Researcher: The surface this antibody Fv covers is mostly loops, with a few helical residues alongside, on a phosphotyrosine protein phosphatase I domain-containing protein from Actinomycetes.

The target sequence is: MSEPLEVLFVCTANICRSPVMELLAREMAGEEASVTFASAGTHGYDDHPLNQDMAVTLTPGLGDEFRSRRLTREILAEADLVLTAEGSHRTHILDEQPQLHRKVFTLGQFAATIAQIPGLSGRELIAEAGARRTPPRPADDVADPYRRGAAASAQATGTITAMLGEIVPRLAEQAAPEQES

The starting design is: VH: QVQLVQSGAEVKKPGSSVKVSCKASGGTLSNYGISWVRQAPGQGLEWMGGISPIQKYTNYAQKFQGRVTITADESTSTAYMELSSLRSEDTAVYYCARDLEYDEDSLSYYEDLLEIWGQGTTVTVSS VL: QSALTQPASVSASPGQSITISCTGTSSDIGFHDFVSWYQQHPGKAPKLLIFDVSKRPSGVSHRFSGSKSGNTASLTISGLQAEDEADYYCSSDLYGLNLVFGTGTKVTVL

Computed backbone of the complex, before any changes:
């Protein structure tokens, strides 16, 4: 019996982007037991609620119980896949722990990478994506919406939604191929 | 116009506590964060902590953790800051300040942007 | 949390321009754009002049402008006037989690 795949989303403070990634990914995955989602911030403090401008872009009540946390080495070690909002968050992690490069991507980098890897899911997908050395592109970053207005918040949620729609279905353990008759 | 009106000056002995009030006049407190900032004589501004009633969140500067308590009573539109175990170096003017809640151009709520300030409360700690 | 470093004083004659520096680190000023400036006249509460590095609240004169480069933010007061004689403080805040003020600069109008 394999352990669930642990996916960690990271941004700066864990109050805008990475909480929305966690909440939406969990909603998209539903009751799928083979994958779990969490989030953390590179520079935030613990126990901050979801940012209100971001909350209003989501289903009412989603995220009411969310509380932020600061990224730690222990949190990173437990994750099978780390997806950051921007290239700078990925660089922050890898500058301290370069050995993690095979499991740390920007959200957009990972979405683009797995689009070129048909037929894999779960841990096999992550291993193949990590073996490739596709650099992140700044154009694929999720821009920081904090204090930039309702349009920026909606844009960030929309970008996250689109990218997670490509990622989350690929993370669940794939059923064994049907036998050919 | 919204104004923040603070309680009056206080003279305290070392070891005691002080509780300063900050009442929103001409508006409410329910949708706003309130920060507390102090200024010792001839010195700069020092943030002590703040409270966001709508986000149900309170945070304190590390220097004051364990000695400061910040609360709000939404029914009276009043915030409070209590500082315990007073010392002579706590002699200062204590300000409350309200976050900018509304920006017509961006339609966003802002934390940490101190637009409206109370008049200040002088606390003198002497033996 | 260390205070942000400002010059203790700056002076100039009416009509001149001055620039006040606010130096932090790559963890605050150099990391994000949540920088504000406050003006404080003697005996008065501070007044917000600039937020998000360069934005002015409604009612603040266009003579006040802000900028940032590297770990240093700057406030420029152009066309200096007598009422600009005050103390000026920068501040930095990371998403409302820990606000830090600068050491303060006294502006004297000669």
């Amino acid at each position: 019996m394999s352990e669930p795949l642990e996916v960690l989303f990271v941004c700066t403070a864990n109050i805008c982007r990475s909480p929305v990634m966690e909440l939406l990914a969990r909603e998209m995955a539903g009751e799928e037991a083979s994958v779990t989602f969490a989030s953390a911030g590179t520079h935030g403090y613990d126990d901050h609620p979801l940012n209100q401008d971001m909350a209003v872009t989501l289903t009412p009540g989603l995220g009411d119980e969310f509380r932020s946390r600061r990224l730690t080495r222990e949190i990173l070690a437990e994750a099978d896949l780390v997806l950051t909002a921007e290239g700078s968050h990925r660089t922050h992690i890898l500058d301290e722990q370069p050995q993690l490069h095979r499991k740390v991507f920007t959200l957009g980098q990972f979405a683009a990478t797995i689009a070129q890897i048909p037929g894999l899911s779960g841990r096999e997908l992550i291993a193949e994506a990590g073996a490739r050395r596709t650099p992140p592109r700044p154009a694929d970053d999720v821009a920081d919406p904090y204090r930039r207005g309702a349009a920026a918040s909606a844009q960030a949620t929309g970008t996250i939604t689109a990218m997670l729609g490509e990622i989350v279905p690929r993370l669940a353990e794939q059923a064994a191929p049907e036998q050919e008759s | 116009q919204v104004q923040l009106v603070q309680s009056g000056a206080e003279v305290k002995k070392p070891g005691s506590s002080v509780k300063v009030s900050c009442k929103a006049s001409g508006g409410t407190l329910s949708n706003y964060g309130i920060s507390w900032v102090r200024q010792a004589p001839g010195q700069g501004l020092e943030w002590m902590g703040g409270i966001s009633p709508i986000q149900k969140y309170t945070n304190y500067a590390q220097k004051f953790q364990g000695r400061v308590t910040i609360t709000a009573d939404e029914s009276t539109s009043t915030a409070y800051m209590e500082l315990s175990s007073l010392r002579s170096e706590d002699t200062a003017v204590y300000y409350c300040a309200r976050d900018l809640e509304y920006d017509e151009d961006s339609l966003s709520y802002y934390e940490d942007l101190l637009e409206i300030w109370g008049q200040g409360t002088t606390v003198t700690v002497s033996s | 949390q260390s205070a942000l470093t400002q010059p203790a004083s700056v002076s100039a004659s009416p009509g001149q321009s001055i620039t006040i520096s606010c130096t932090g680190t790559s963890s605050d000023i150099g990391f994000h754009d949540f920088v504000s400036w406050y003006q404080q006249h003697p005996g008065k509460a501070p007044k917000l002049l600039i937020f998000d590095v360069s934005k002015r609240p409604s009612g603040v004169s266009h003579r006040f402008s802000g900028s940032k480069s590297g770990n240093t933010a700057s406030l420029t007061i152009s066309g200096l006037q007598a009422e600009d004689e005050a103390d000026y403080y920068c501040s930095s805040d990371l998403y409302g989690l820990n606000l830090v003020f600068g050491t303060g600069t006294k502006v004297t109008v000669l």

How does it sit?

Modeller: All structures and binding effects here are computed estimates, untested by experiment. Numbering runs sequentially along each chain, with binder residues marked heavy or light. The light chain covers target loops around Thr12, His43 and Tyr146, while the heavy chain reaches target Pro49, Gln52 and Asp53. Both meet target Arg147.

Researcher: How would you classify heavy Tyr109→Asp + light Tyr95→Thr: affinity-enhancing, affinity-reducing or neutral?

Modeller: Affinity-reducing, by prediction. Heavy Tyr109 in CDR-H3 lies against target Gln52, its backbone hydrogen-bonding to Asp53. Light Tyr95 in CDR-L3 contacts target Thr12, Ala13, Ile15 and Tyr146 and hydrogen-bonds to Asp144. The variant has no reliable pose, but losing two rings and placing an acid near target Asp53 could both hurt.

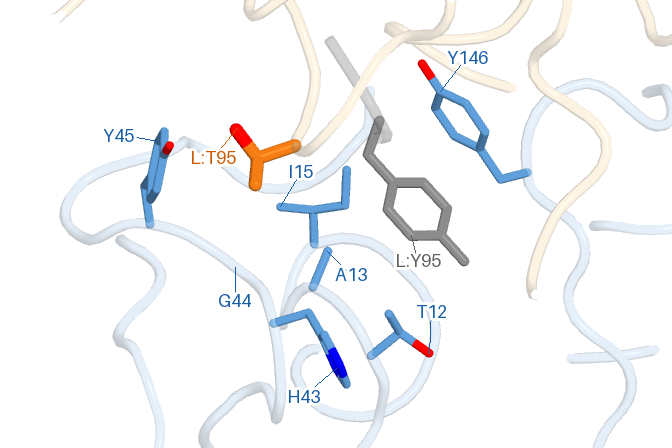
Light Tyr95→Thr is overlaid on the earlier pose near target Thr12, Ala13 and Tyr146, with the old side chain gray, the new orange and target residues blue. Throughout, dashed lines are the polar contacts of just the one model drawn; only those that persist from model to model count as bonds in the text.

Researcher: Would you expect heavy Leu107→Phe to help the binder engage the target?

Modeller: No, it should hinder engagement. This CDR-H3 leucine only grazes target Ala150. The larger ring may be hard to accommodate, but the variant's placement is too uncertain to tell.

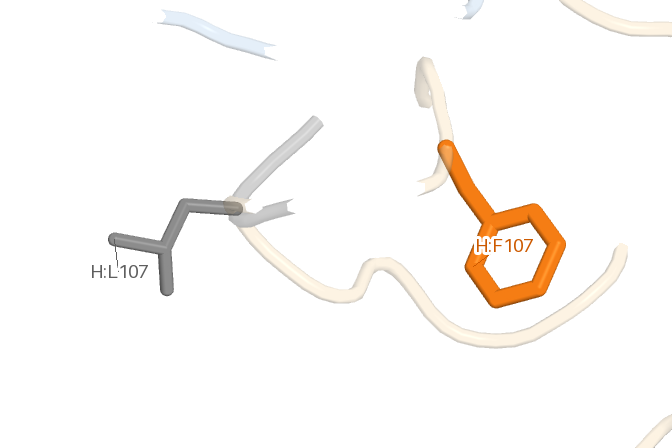
Heavy Leu107→Phe is overlaid on the earlier pose, with no target residue close enough to draw.

Researcher: I'm tempted to drop light Leu94→His + light Gly96→Ile. Would I miss a better binder?

Modeller: No, drop it; predicted binding declines. In CDR-L3, light Leu94 rests on target His43 and light Gly96 brushes target Tyr146. No dependable pose emerges. Histidine's polarity might be responsible, or isoleucine might restrict a backbone that needs glycine's freedom.

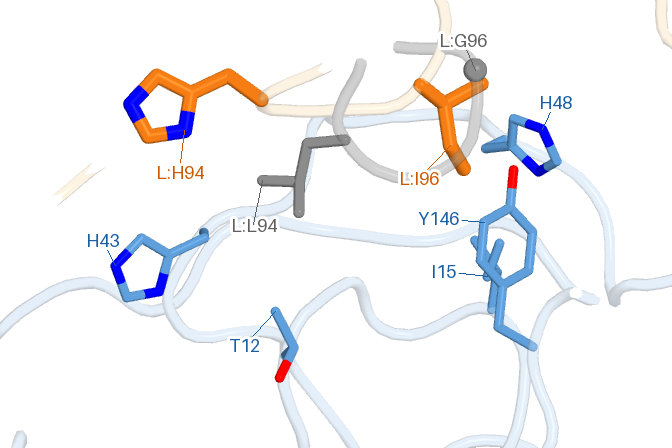
Light Leu94→His + light Gly96→Ile is shown with target Thr12, His43 and Tyr146.

Researcher: Where does heavy Asp112→Arg fall for affinity?

Modeller: It is predicted to be neutral. Neither residue at this CDR-H3 position holds a lasting target contact, which may be why the charge reversal is tolerated, although light Leu94 slips off target His43. We keep the starting design.

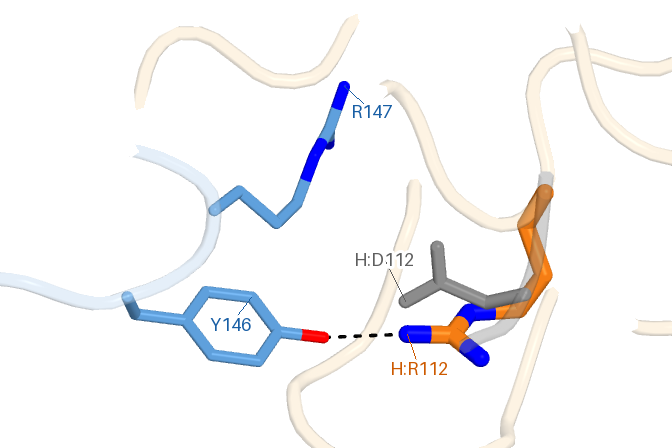
Heavy Asp112→Arg is shown with target Tyr146 and Arg147.

Researcher: Should heavy Tyr110→Gln + light Leu94→Gln help engagement?

Modeller: No, I expect it to hinder. Heavy Tyr110 in CDR-H3 lies against target Arg147, and light Leu94 against target His43. Flexible, polar glutamines probably replace that packing poorly, though the variant cannot be placed with confidence and neither mutation is isolated.

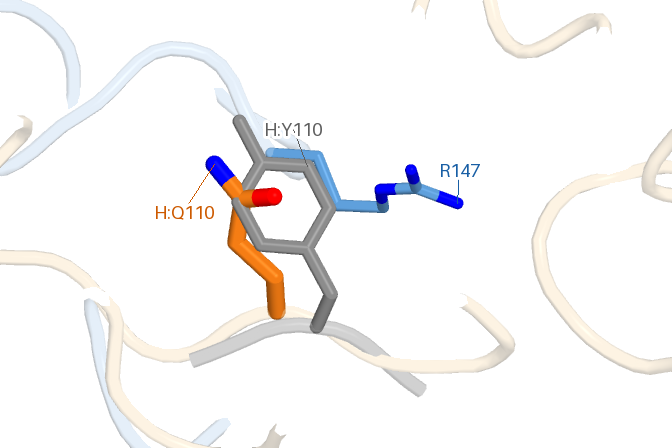
Heavy Tyr110→Gln is shown with target Arg147.

Researcher: Would dropping heavy Gln55→Asn + light Tyr95→Leu cost me a better binder?

Modeller: No, predicted binding falls sharply. Heavy Gln55 in CDR-H2 touches target Pro49, and asparagine has less reach. Leucine lacks both the broad ring of light Tyr95 and a hydroxyl to offer target Asp144. Either loss could matter, but the pose is unresolved.

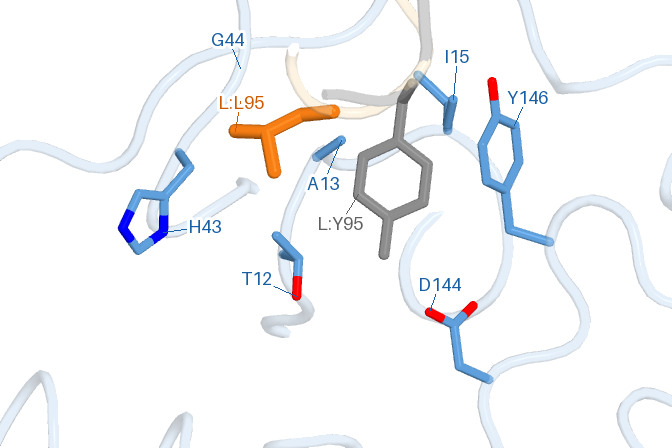
Light Tyr95→Leu is shown with target Thr12, Ile15, Asp144 and Tyr146.

Researcher: How do you classify heavy Leu107→Thr + light Leu94→Phe?

Modeller: As affinity-enhancing in the prediction. Light Phe94 extends beyond leucine's contact with target His43 to Thr12, Ala13 and Tyr45, suggesting a flat ring suits this patch. Heavy Thr107 settles against target Ala150, which leucine only skims. Heavy Glu111 gains a hydrogen bond to target Tyr146 and heavy Leu113 meets Arg147, while heavy Tyr109 loses its contacts. The mutations share the credit, and this becomes the best design so far.

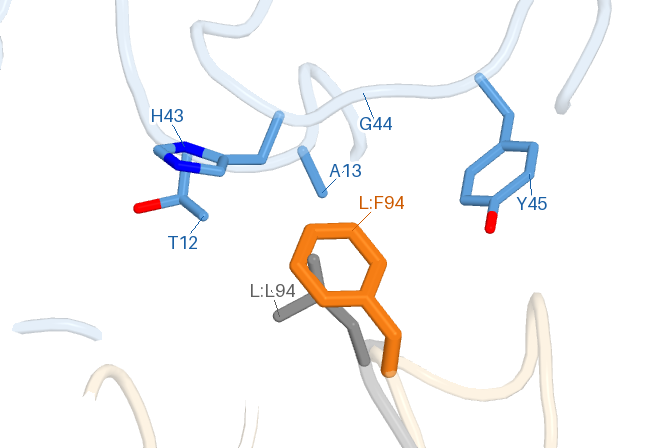
Light Leu94→Phe is shown with target Thr12, Ala13, His43 and Tyr45.

Researcher: Would you expect heavy Ser52→Ile + light Asn98→His to help?

Modeller: Yes, it should help. In CDR-H2, isoleucine just reaches target Gln52, where serine has no stable contact. In CDR-L3, histidine keeps asparagine's packing on target Tyr45 but loses its hydrogen bond. Heavy Gln55 shifts its backbone partner from target Gln52 to Leu50, and heavy Tyr109 returns to Gln52, though heavy Glu111 releases Tyr146. The benefit may be indirect, as the direct contacts explain little. Both mutations carry forward.

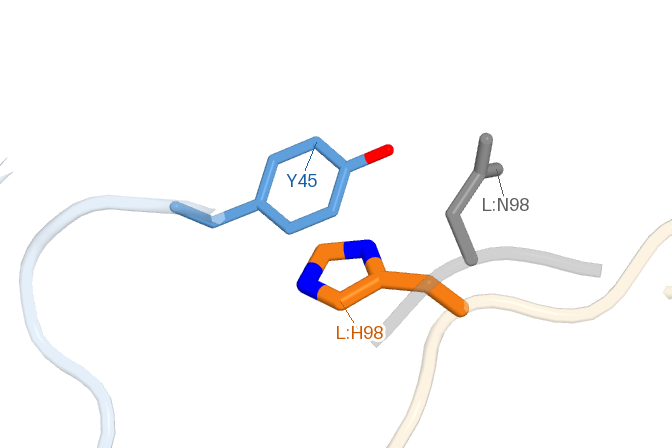
Light Asn98→His is shown with target Tyr45.

Researcher: If I leave out light Leu97→Phe, do I miss a better binder?

Modeller: Yes, keep it; it is predicted to bind better. This CDR-L3 leucine touches the target in the starting design but has no persistent contact in the best design so far. Phenylalanine reaches target Ala13, Gly44, Tyr45 and His48, and light Phe94 also gains contact with Tyr45. The ring plausibly fills space that leucine leaves open. This single mutation gives the new best design so far.

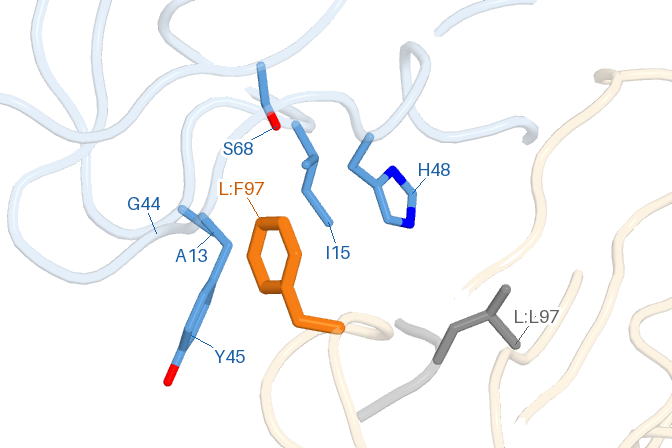
Light Leu97→Phe is shown with target Ala13, Gly44, Tyr45 and His48.

Researcher: Is light Phe31→Arg affinity-enhancing, affinity-reducing or neutral?

Modeller: Affinity-reducing, as modelled. This CDR-L1 phenylalanine covers target Thr12 and His43. Arginine keeps His43 and adds a hydrogen bond to it, but gives up Thr12, while heavy Leu113 loses target Arg147. The new bond apparently does not repay the lost packing.

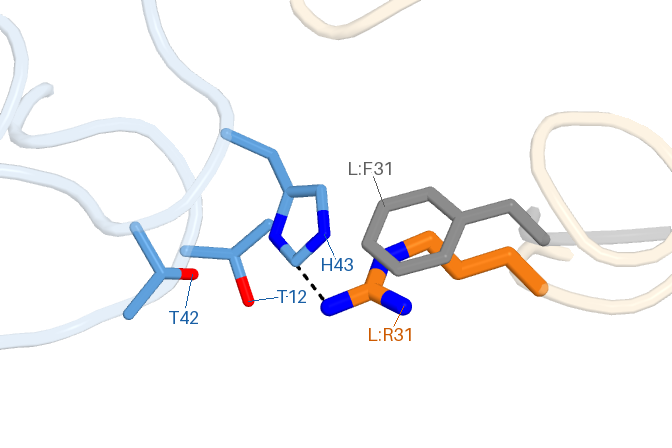
Light Phe31→Arg is shown with target Thr12, Thr42 and His43.

Researcher: Do you expect light Tyr95→Trp + light Phe97→Tyr to aid engagement?

Modeller: No, it should hinder it greatly. Light Trp95 retains target Thr12, Ala13 and Tyr146 and adds Ile15, but light Tyr97 keeps none of phenylalanine's steady contacts. Backbone hydrogen bonds from heavy Asn31 to target Gln52 and heavy Tyr109 to target Asp53 also disappear. The added hydroxyl may not fit, or tryptophan may crowd its neighbor in the loop.

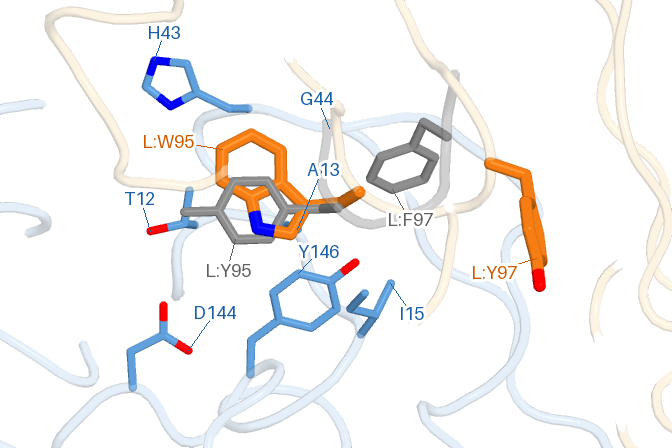
Light Tyr95→Trp + light Phe97→Tyr is shown with target Ala13, Ile15, Gly44 and Tyr146.

Researcher: I'm tempted to skip heavy Asn31→Tyr + heavy Thr107→Leu. Would I be passing up a better binder?

Modeller: No, predicted binding is about the same. In CDR-H1, tyrosine trades asparagine's backbone hydrogen bond to target Gln52 for a glancing touch. Restoring heavy Leu107 removes threonine's now faint contact with target Gly149 and Ala150. Unless the effects cancel, neither position contributes much, hinting that light Phe94 drives the earlier paired gain. Neither mutation is kept.

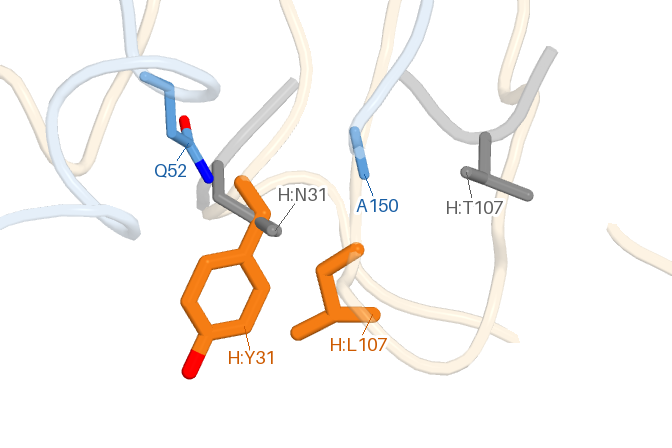
Heavy Asn31→Tyr + heavy Thr107→Leu is shown with target Gln52 and Ala150.

Researcher: Which affinity class does light Phe94→Leu + light Phe97→Val belong in?

Modeller: Strongly affinity-reducing, by prediction. Light Leu94 keeps target His43 but loses Tyr45, and light Val97 keeps only Tyr45, giving up Ala13, Gly44 and His48. Heavy Asn31 loses its hydrogen bond, and light Lys55 comes near the like-charged target Arg148. The smaller side chains seem unable to cover this loop as the rings do.

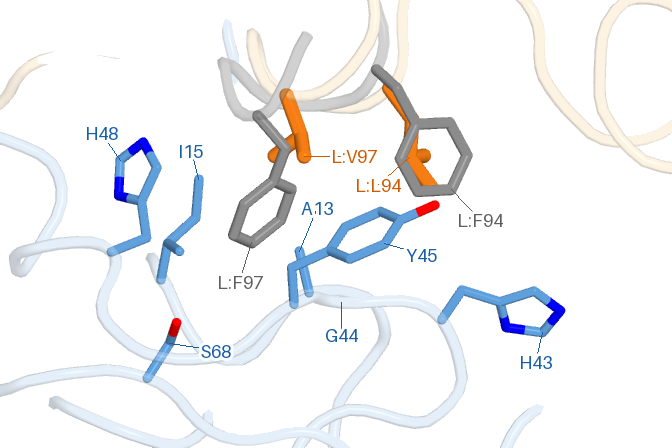
Light Phe94→Leu + light Phe97→Val is shown with target His43, Gly44, Tyr45 and His48.

Researcher: Would heavy Ser108→Asp help the binder engage?

Modeller: No, it should hinder engagement. This CDR-H3 serine hydrogen-bonds to target Asp53, whereas aspartate makes no lasting contact, and heavy Glu111 loses its backbone bond to target Arg147. Replacing a hydrogen-bond donor with an acid probably sets up repulsion with Asp53.

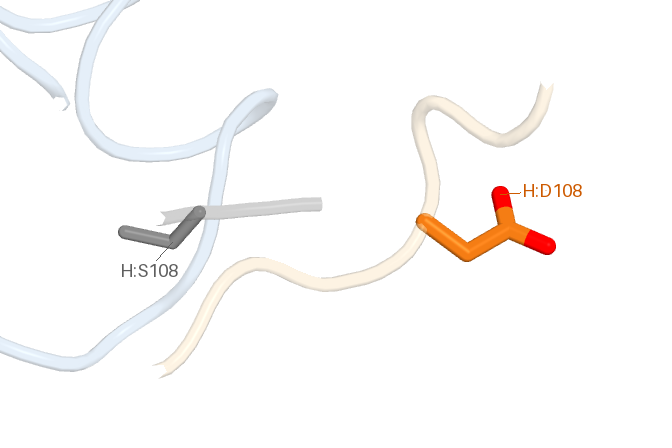
Heavy Ser108→Asp is shown with the old binder overlaid on the new pose and no target residue close enough to draw.

Researcher: Which design comes out best overall?

Modeller: The one carrying heavy Ser52→Ile + heavy Leu107→Thr + light Leu94→Phe + light Leu97→Phe + light Asn98→His. Its interface is modelled confidently, and its predicted binding is far better than the starting design's.

Its sequence is: VH: QVQLVQSGAEVKKPGSSVKVSCKASGGTLSNYGISWVRQAPGQGLEWMGGIIPIQKYTNYAQKFQGRVTITADESTSTAYMELSSLRSEDTAVYYCARDLEYDEDSTSYYEDLLEIWGQGTTVTVSS VL: QSALTQPASVSASPGQSITISCTGTSSDIGFHDFVSWYQQHPGKAPKLLIFDVSKRPSGVSHRFSGSKSGNTASLTISGLQAEDEADYYCSSDFYGFHLVFGTGTKVTVL

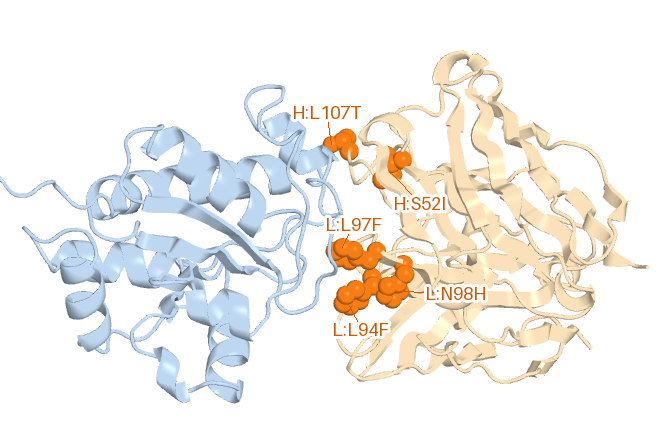
The whole final complex shows the target in pale blue, the binder in pale orange and the side chains that differ from the start as orange spheres.

Researcher: So what does this target want from a binder?

Modeller: The predictions favor aromatic rings against the target loops holding Thr12, Ala13 and His43 through His48. Light Phe97 and light Phe31 have the clearest individual support, while the evidence for light Phe94 and light Tyr95 comes from paired mutations.

Target Arg147 sits among acids and packing partners: light Asp52 and Asp93 form salt bridges, while heavy Tyr110, heavy Leu113 and light Phe34 lie against it, though none is tested alone. Target Asp53 favors a small neutral donor, heavy Ser108, and heavy Gln55 and Tyr109 support the neighboring Gln52.

The predictions argue against an acid facing target Asp53, arginine at light 31, phenylalanine at heavy 107, and shrinking the CDR-L3 rings. Extra size is not automatically favored either, since light Trp95 with light Tyr97 is predicted to bind far worse.